Designing a nanobody against 4a-hydroxytetrahydrobiopterin dehydratase

The target, 4a-hydroxytetrahydrobiopterin dehydratase from Gammaproteobacteria: MSENNNGDDICSETEIDKYLEKHLTYWVNEGFSICRKYKTSGWQSTLMAVNAVAYLAETCWHHPDLEISYDLVSVRFTNHDAGGVTKKDLEMATRVDQLLSWTPGGDHDSVLVDPPNNIIINR

The starting binder, a 121-residue nanobody: EVQLVESGGGLVQPGGSLRLSCAASGSILRILSMAWYRQAPGKGRELVAGILDYGILKYADSVKGRFTISRDNAKNTLYLQMNSLRPEDTAVYYCAFLARLRGEPILDLYWGQGTLVTVSS

Computed backbone of the complex, before any changes:
Amino acid sequence: MSENNNGDDICSETEIDKYLEKHLTYWVNEGFSICRKYKTSGWQSTLMAVNAVAYLAETCWHHPDLEISYDLVSVRFTNHDAGGVTKKDLEMATRVDQLLSWTPGGDHDSVLVDPPNNIIINR
Amino acid sequence: EVQLVESGGGLVQPGGSLRLSCAASGSILRILSMAWYRQAPGKGRELVAGILDYGILKYADSVKGRFTISRDNAKNTLYLQMNSLRPEDTAVYYCAFLARLRGEPILDLYWGQGTLVTVSS
């Protein structure tokens, strides 16, 4: 039984690439970080996305680097102390993706309906 | 716009040395990290070495002690000194910069065109 579940250990390139291919299709492996750029429908949607990510990051005590403009949110995860991508970064990216990319219309078990205008417009 | 141009590849005997350079041109406002990758025939692209934020250096296990990454702080130029080369180091080597350009709102990843390194007798 190997001891490979430490959330602070740097993941291998192969491990990261396999994870992104399987779970985080729109995320990019940047070498020492992973990142997704979310296109929004405008400034109000951008701020809602930023606040949602900020809340999640604080709750999990693992924070991204964020860059924003009028209709764009860049969410980047890395472990600054370790200098690379860890399992915590991969899990946080997964949770951000689930938070921002989920819609009622894409979930056959949901009785909720999509908004008139999407907050996140790229997939 | 930015262009990354690699140079220094070529044919070398096992045990030999090469020095790769990657020069960045264009209006770069900030560089967060710089790295060398390689792609051998029939294989995926792999990270070889990088200079991260705050100047931290990282190396793949397969090249530790043989390769040295460095930068010229004044010129946005990245180097890879490759010593004690082995046939398994044969690959196309690419540089990559995570950087923000003038007129762009956020960081993005930029790649060079690659330079071929062949280690063979």
């Amino acid at each position: 039984m190997s001891e490979n579940n430490n959330g602070d250990d740097i993941c291998s390139e192969t491990e990261i690439d396999k994870y992104l291919e399987k779970h985080l299709t729109y995320w990019v492996n940047e070498g020492f970080s992973i990142c997704r750029k979310y296109k929004t429908s405008g400034w109000q949607s951008t701020l809602m996305a930023v606040n949602a990510v900020a809340y999640l990051a604080e709750t999990c005590w693992h924070h991204p680097d964020l860059e924003i403009s009028y209709d764009l949110v860049s969410v980047r995860f890395t472990n600054h102390d370790a200098g690379g991508v860890t399992k915590k970064d991969l899990e946080m990216a997964t949770r951000v993706d689930q938070l921002l990319s989920w819609t009622p219309g894409g979930d056959h078990d949901s009785v909720l309906v999509d908004p008139p205008n999407n907050i996140i417009i790229n997939r | 716009e930015v262009q990354l141009v690699e140079s220094g590849g070529g044919l070398v005997q096992p045990g030999g040395s090469l020095r790769l350079s990657c020069a960045a041109s264009g209006s770069i406002l900030r560089i967060l990290s710089m790295a060398w990758y390689r792609q051998a025939p029939g294989k995926g692209r792999e990270l070889v070495a990088g200079i991260l934020d705050y100047g931290i250096l990282k190396y793949a296990d397969s090249v530790k002690g043989r390769f040295t990454i460095s930068r010229d702080n004044a010129k946005n130029t990245l180097y890879l000194q490759m010593n004690s080369l082995r046939p398994e180091d044969t690959a196309v080597y690419y540089c990559a910069f995570l950087a923000r350009l003038r007129g762009e709102p956020i960081l993005d990843l930029y790649w060079g065109q690659g330079t071929l390194v062949t280690v063979s007798s």

The site spanned target strands bearing K37, E67, S69, L72 and R76, loops around F32 and G83, and the helical residue E13. At the start, the binder's CDR2 lay against target F32 and G83, with framework residues alongside, while CDR3 covered target E30 and the strands. Numbering is sequential along each chain and follows no antibody scheme. All structures and outcomes here were computed, and none was measured in an experiment.

Each design was made from the best one so far, called the incumbent, and compared with it. Mutations always refer to the binder.

1. Y54R, in CDR2, was worth a look, because it was predicted to improve binding. Neither the tyrosine nor the arginine held a steady contact with the target in this comparison, so the contacts did not explain the gain. A positive charge may have suited a site rich in acidic residues. This design became the incumbent.

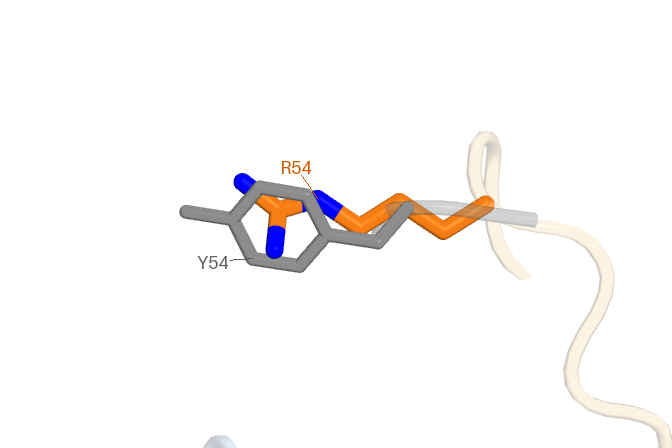
Y54R, with the old side chain in gray and the new in orange; target residues are blue in close-ups, but none is near enough to appear here. Only one of the repeated predictions is pictured each time, with dashes for its possible hydrogen bonds; the discussion ignores those that don't recur across predictions.

2. The modeling suggested that G50T, in CDR2, greatly loosened binding. The glycine had only grazed target F32, and with threonine the binder could not be placed reliably on the target. A branched side chain may have demanded room that was not available there. G50 was kept.

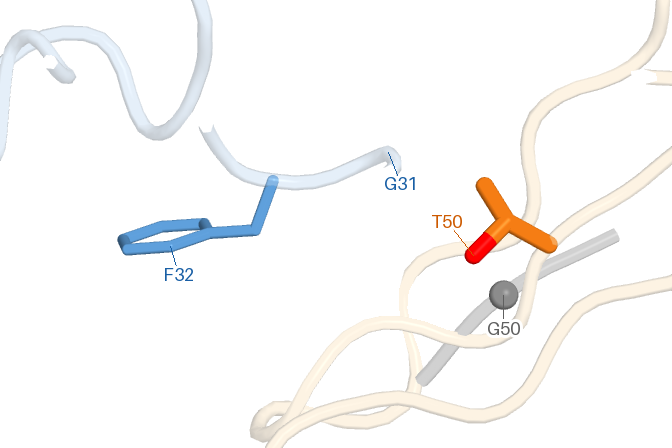
G50T beside target G31 and F32.

3. As I read the prediction, L109F, in CDR3, was a loss for binding. Both leucine and phenylalanine rested against target E30, so the ring gained no new partner, while neighboring binder D108 stopped packing against target K37. The bulkier ring may have fitted this part of the loop less well. The incumbent stood.

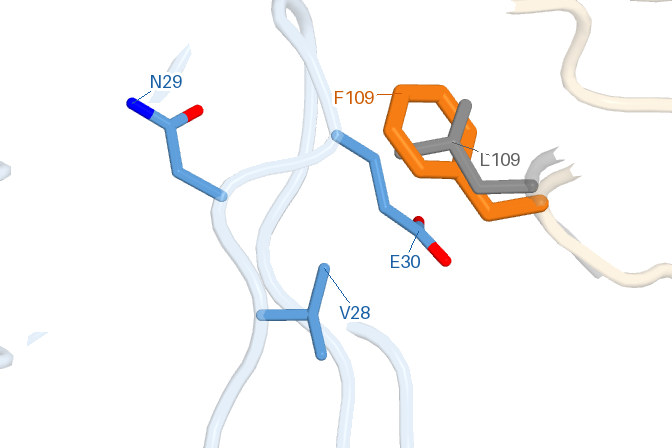
L109F with target V28, N29 and E30.

4. Our calculations indicated that I51L/L52V/K58S, all in CDR2, strongly disfavored complex formation. In the incumbent, binder I51 brushed target F32 and binder L52 packed against it. Binder K58 also lay on that ring, while forming a salt bridge with target E13 and a hydrogen bond to the backbone of target G31. The variant had no dependable binding geometry. Serine lacks lysine's reach and charge, but the loss could not be assigned to any one mutation, and none was kept.

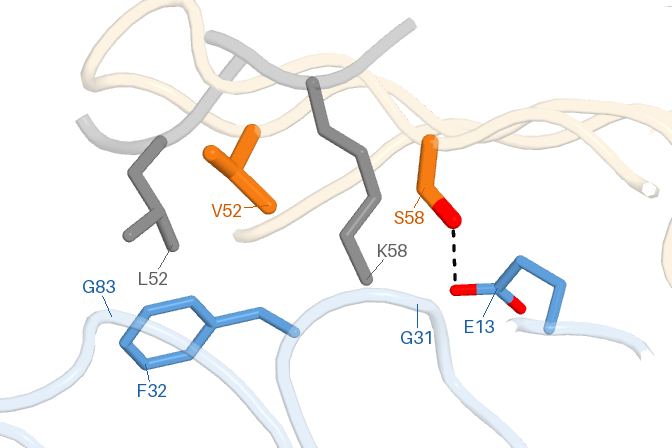
K58S and L52V with target E13, G31, F32 and G83.

5. Following L109K, the complex was predicted to be far less stable. Leucine had packed against target E30, and although lysine could in principle pair with that glutamate, no trustworthy arrangement of the complex emerged. Together with L109F, this suggested that the position preferred a nonpolar side chain of moderate size. L109 stayed.

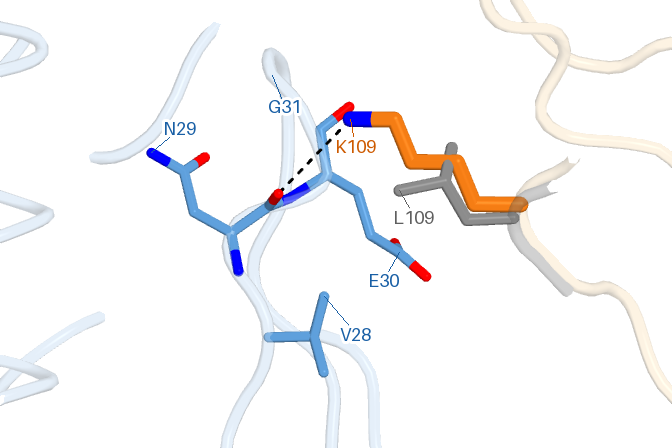
L109K with target V28, N29, E30 and G31.

6. The G50F variant was expected to bind much less avidly than the incumbent. Where glycine had scarcely reached target F32, phenylalanine packed against both G31 and F32, and the surrounding contacts shifted. Binder K58 lost its hydrogen bond to target G31, and binder S33 and K58 both came off target F32. In the framework, Y37 gained a hydrogen bond to the backbone of target N29 and the L47 backbone gained one to target D17, but binder E46 came close to the like charge of D17. With both threonine and phenylalanine faring badly, the likely lesson was that position 50 had little room. Glycine was retained.

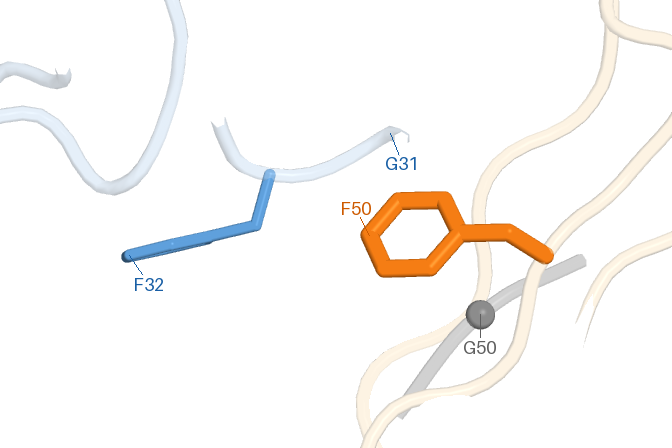
G50F beside target G31 and F32.

7. L98F/P105L/L107E, in CDR3, merited a look, because it was predicted to impair binding severely. Binder L98 had rested on target E30, and binder P105 on target S69. Binder L107 had lain against target E67 and R76, with its backbone hydrogen-bonded to E67. The variant could not be positioned with confidence. A glutamate near E67 might be repelled, and losing proline might slacken the loop, but this design could not separate the causes. It was set aside.

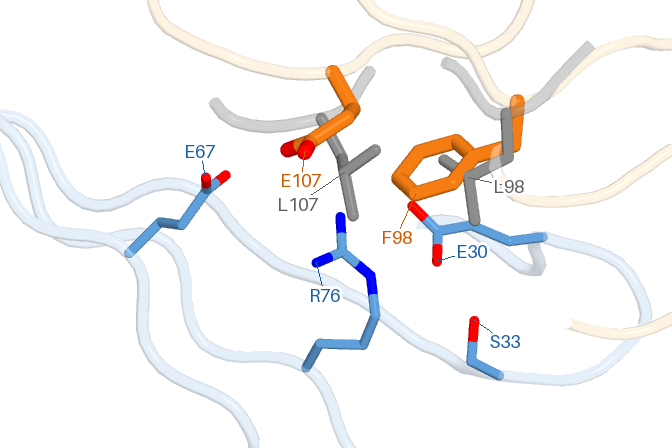
L98F and L107E with target E30, S33, E67 and R76.

8. The modeling suggested that L98F alone loosened binding sharply. Once the leucine lying against target E30 became phenylalanine, no reliable complex was found, perhaps because the rigid ring did not fit the same space. This mutation could therefore have accounted for the previous loss, though that did not show P105L or L107E to be harmless. L98 was kept.

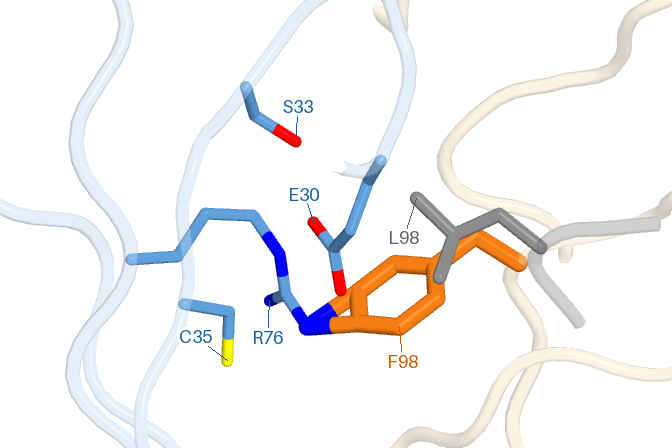
L98F with target E30, S33, C35 and R76.

9. To my eye, K58N was a predicted loss for binding. Asparagine still packed against target F32, but the salt bridge to target E13 and the hydrogen bond to target G31 were gone. Elsewhere, binder A35 and L47 gained packing on target F32, as did binder L52 on target G83, while binder S33, P105 and D108 lost theirs on target F32, S69 and K37, respectively. The new packing apparently did not replace what a long, positive side chain had supplied. K58 remained.

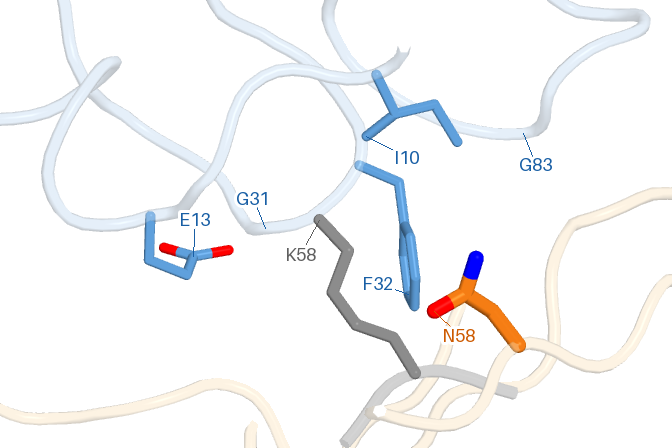
K58N with target I10, E13, G31, F32 and G83.

10. Our calculations indicated that P105G/L107F/D108Y weighed heavily against complex formation. In the incumbent, these CDR3 residues met target S69, E67, R76 and K37, with binder D108 forming a salt bridge to K37. The variant found no convincing placement. Glycine adds flexibility and tyrosine cannot make that salt bridge, but neither explanation was tested alone. The incumbent was unchanged.

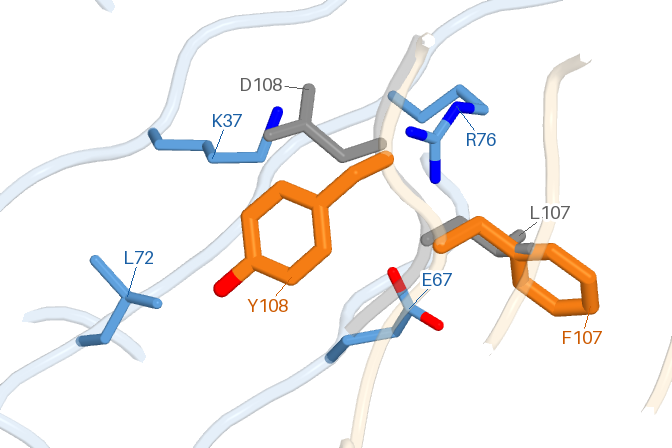
L107F and D108Y, with the variant laid onto the earlier design's pose, beside target K37, E67, L72 and R76.

11. Following L52N, in CDR2, the complex was computed to be more stable. Asparagine packed against target F32 as leucine had, and binder D108 lost its packing on target K37, so the contacts offered no clear reason for the gain. A polar amide may have suited a partly exposed position better. This design, carrying L52N/Y54R, became the incumbent.

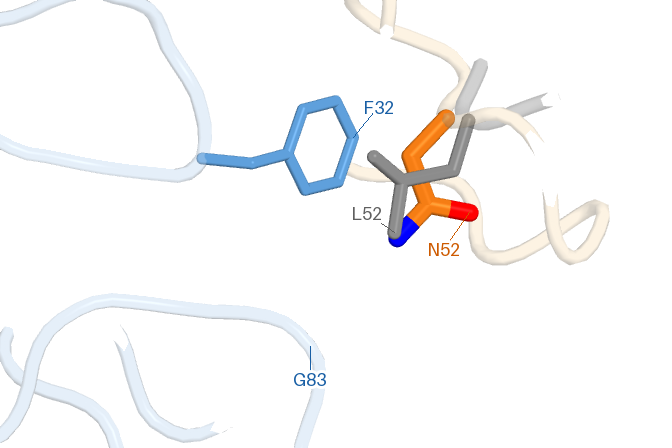
L52N with target F32 and G83.

12. The I56Y variant, altered in CDR2, was expected to bind about as well as the incumbent. Isoleucine had only skimmed target F32, D81, A82 and G83. Tyrosine packed against A82 and G83 and hydrogen-bonded to the backbone of D81. The cost of taking polar groups out of water may have offset these new contacts. The incumbent held its place.

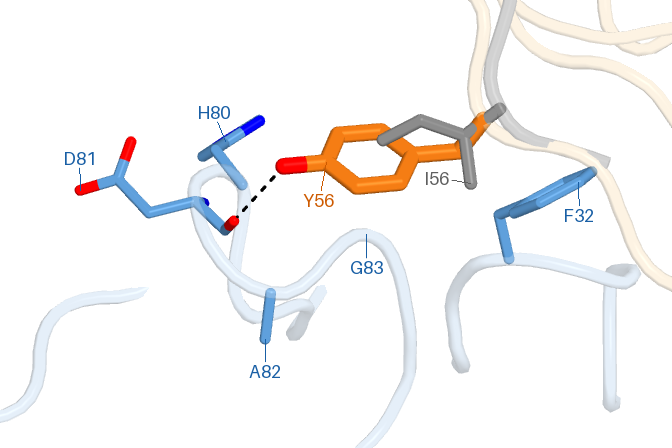
I56Y with target F32, H80, D81, A82 and G83.

13. N52F/K58V/L107K deserved a look, because it was predicted to weaken binding greatly. Binder N52 had lain on target F32, binder K58 had engaged target E13, G31 and F32, and binder L107 had met target E67 and R76. No credible bound structure was obtained for the variant. Removing lysine 58 had already been costly, but two other mutations came with it here, so the cause stayed open. None was carried forward.

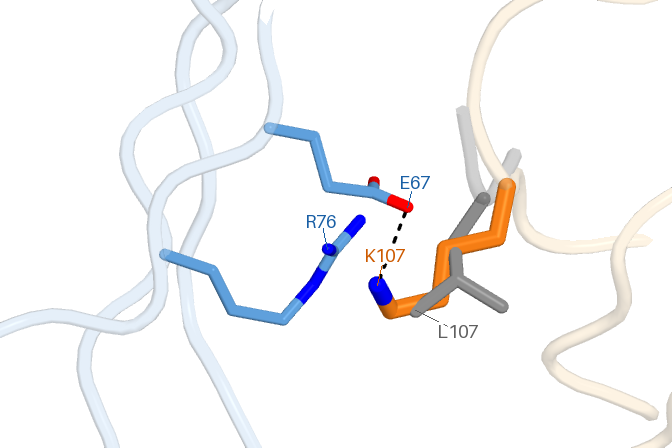
L107K with target E67 and R76.

14. The modeled complex suggested that R30Y, in CDR1, left binding essentially unchanged. Arginine had no lasting contact with the target, and tyrosine only brushed target E67. The position seemed too peripheral for this exchange to matter, and the incumbent stayed.

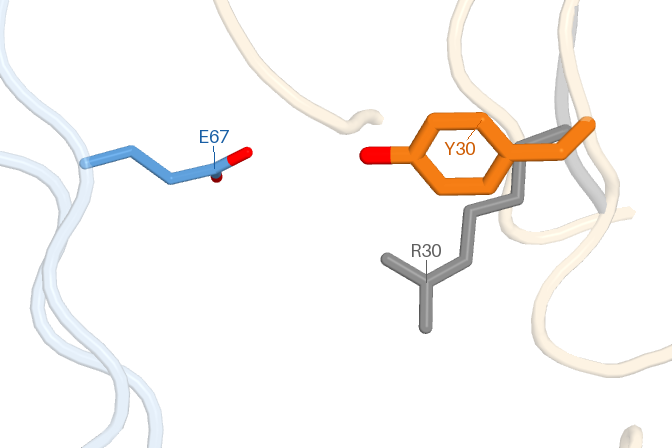
R30Y near target E67.

15. On my reading of the models, R30Y/I56Y/L107Y was a gain for binding. Binder Y30, like the arginine before it, made no steady contact. Binder Y56 again replaced glancing contacts with packing on target A82 and G83 and a hydrogen bond to the D81 backbone. Binder Y107 kept the backbone hydrogen bond and packing with target E67, but lacked leucine's packing on target R76. R30Y and I56Y had each been neutral, and L107Y was never tried alone, so the gain could have come from it or from the combination. All three entered the incumbent.

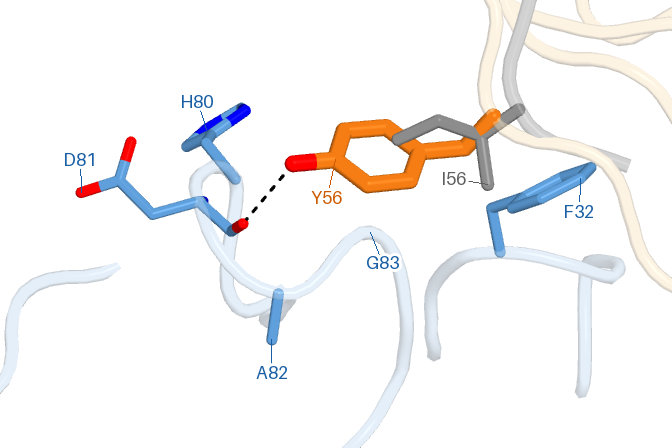
I56Y within the triple mutant, with target F32, H80, D81, A82 and G83.

16. Our calculations indicated that G55D, in CDR2, was roughly neutral toward complex formation. Neither glycine nor aspartate engaged the target steadily, which probably explained why the added charge was tolerated. The mutation was not adopted.

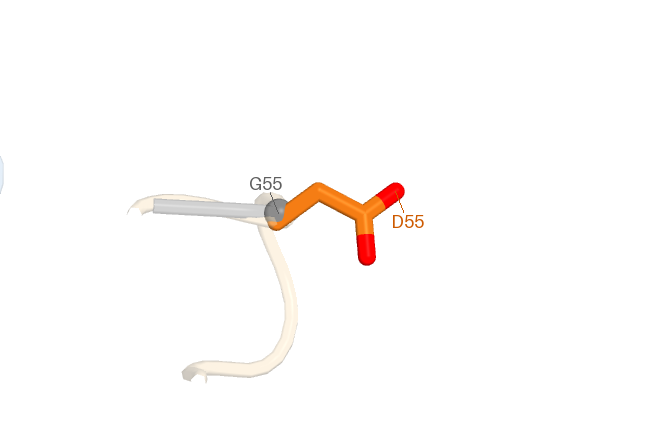
G55D, with no target residue near enough to be drawn.

The best design overall was design 15, carrying R30Y/L52N/Y54R/I56Y/L107Y. It was predicted to bind far better than the starting nanobody, and its interface was modeled with confidence.

Its sequence: EVQLVESGGGLVQPGGSLRLSCAASGSILYILSMAWYRQAPGKGRELVAGINDRGYLKYADSVKGRFTISRDNAKNTLYLQMNSLRPEDTAVYYCAFLARLRGEPIYDLYWGQGTLVTVSS

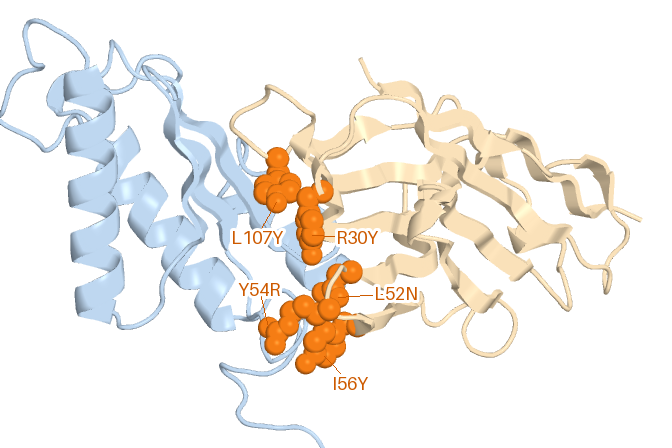
The whole final complex, with the target in pale blue, the binder in pale orange and the side chains that differ from the start as orange spheres.

On the target's loops, the predictions favored a binder that surrounded F32 with S33, N52 and K58. Position 52 did better with asparagine than leucine, and position 58 favored a long, positive side chain able to reach target E13 and the G31 backbone. In the final complex, binder R54 formed a salt bridge with target D81, packed against target H80 and hydrogen-bonded to its backbone, contacts not seen when it was introduced. Binder Y56 lay along the same loop, although it brought no gain alone.

In CDR3, the predictions favored leucine at 98 and 109, near target E30. Across the strands, the best design placed P105 on target S69, nonpolar I106 on target K37, E67 and L72, Y107 on target E67, and acidic D108 opposite target K37. The models argued against bulk at binder position 50, phenylalanine at 98 or 109, lysine at 109, and short, uncharged replacements for K58.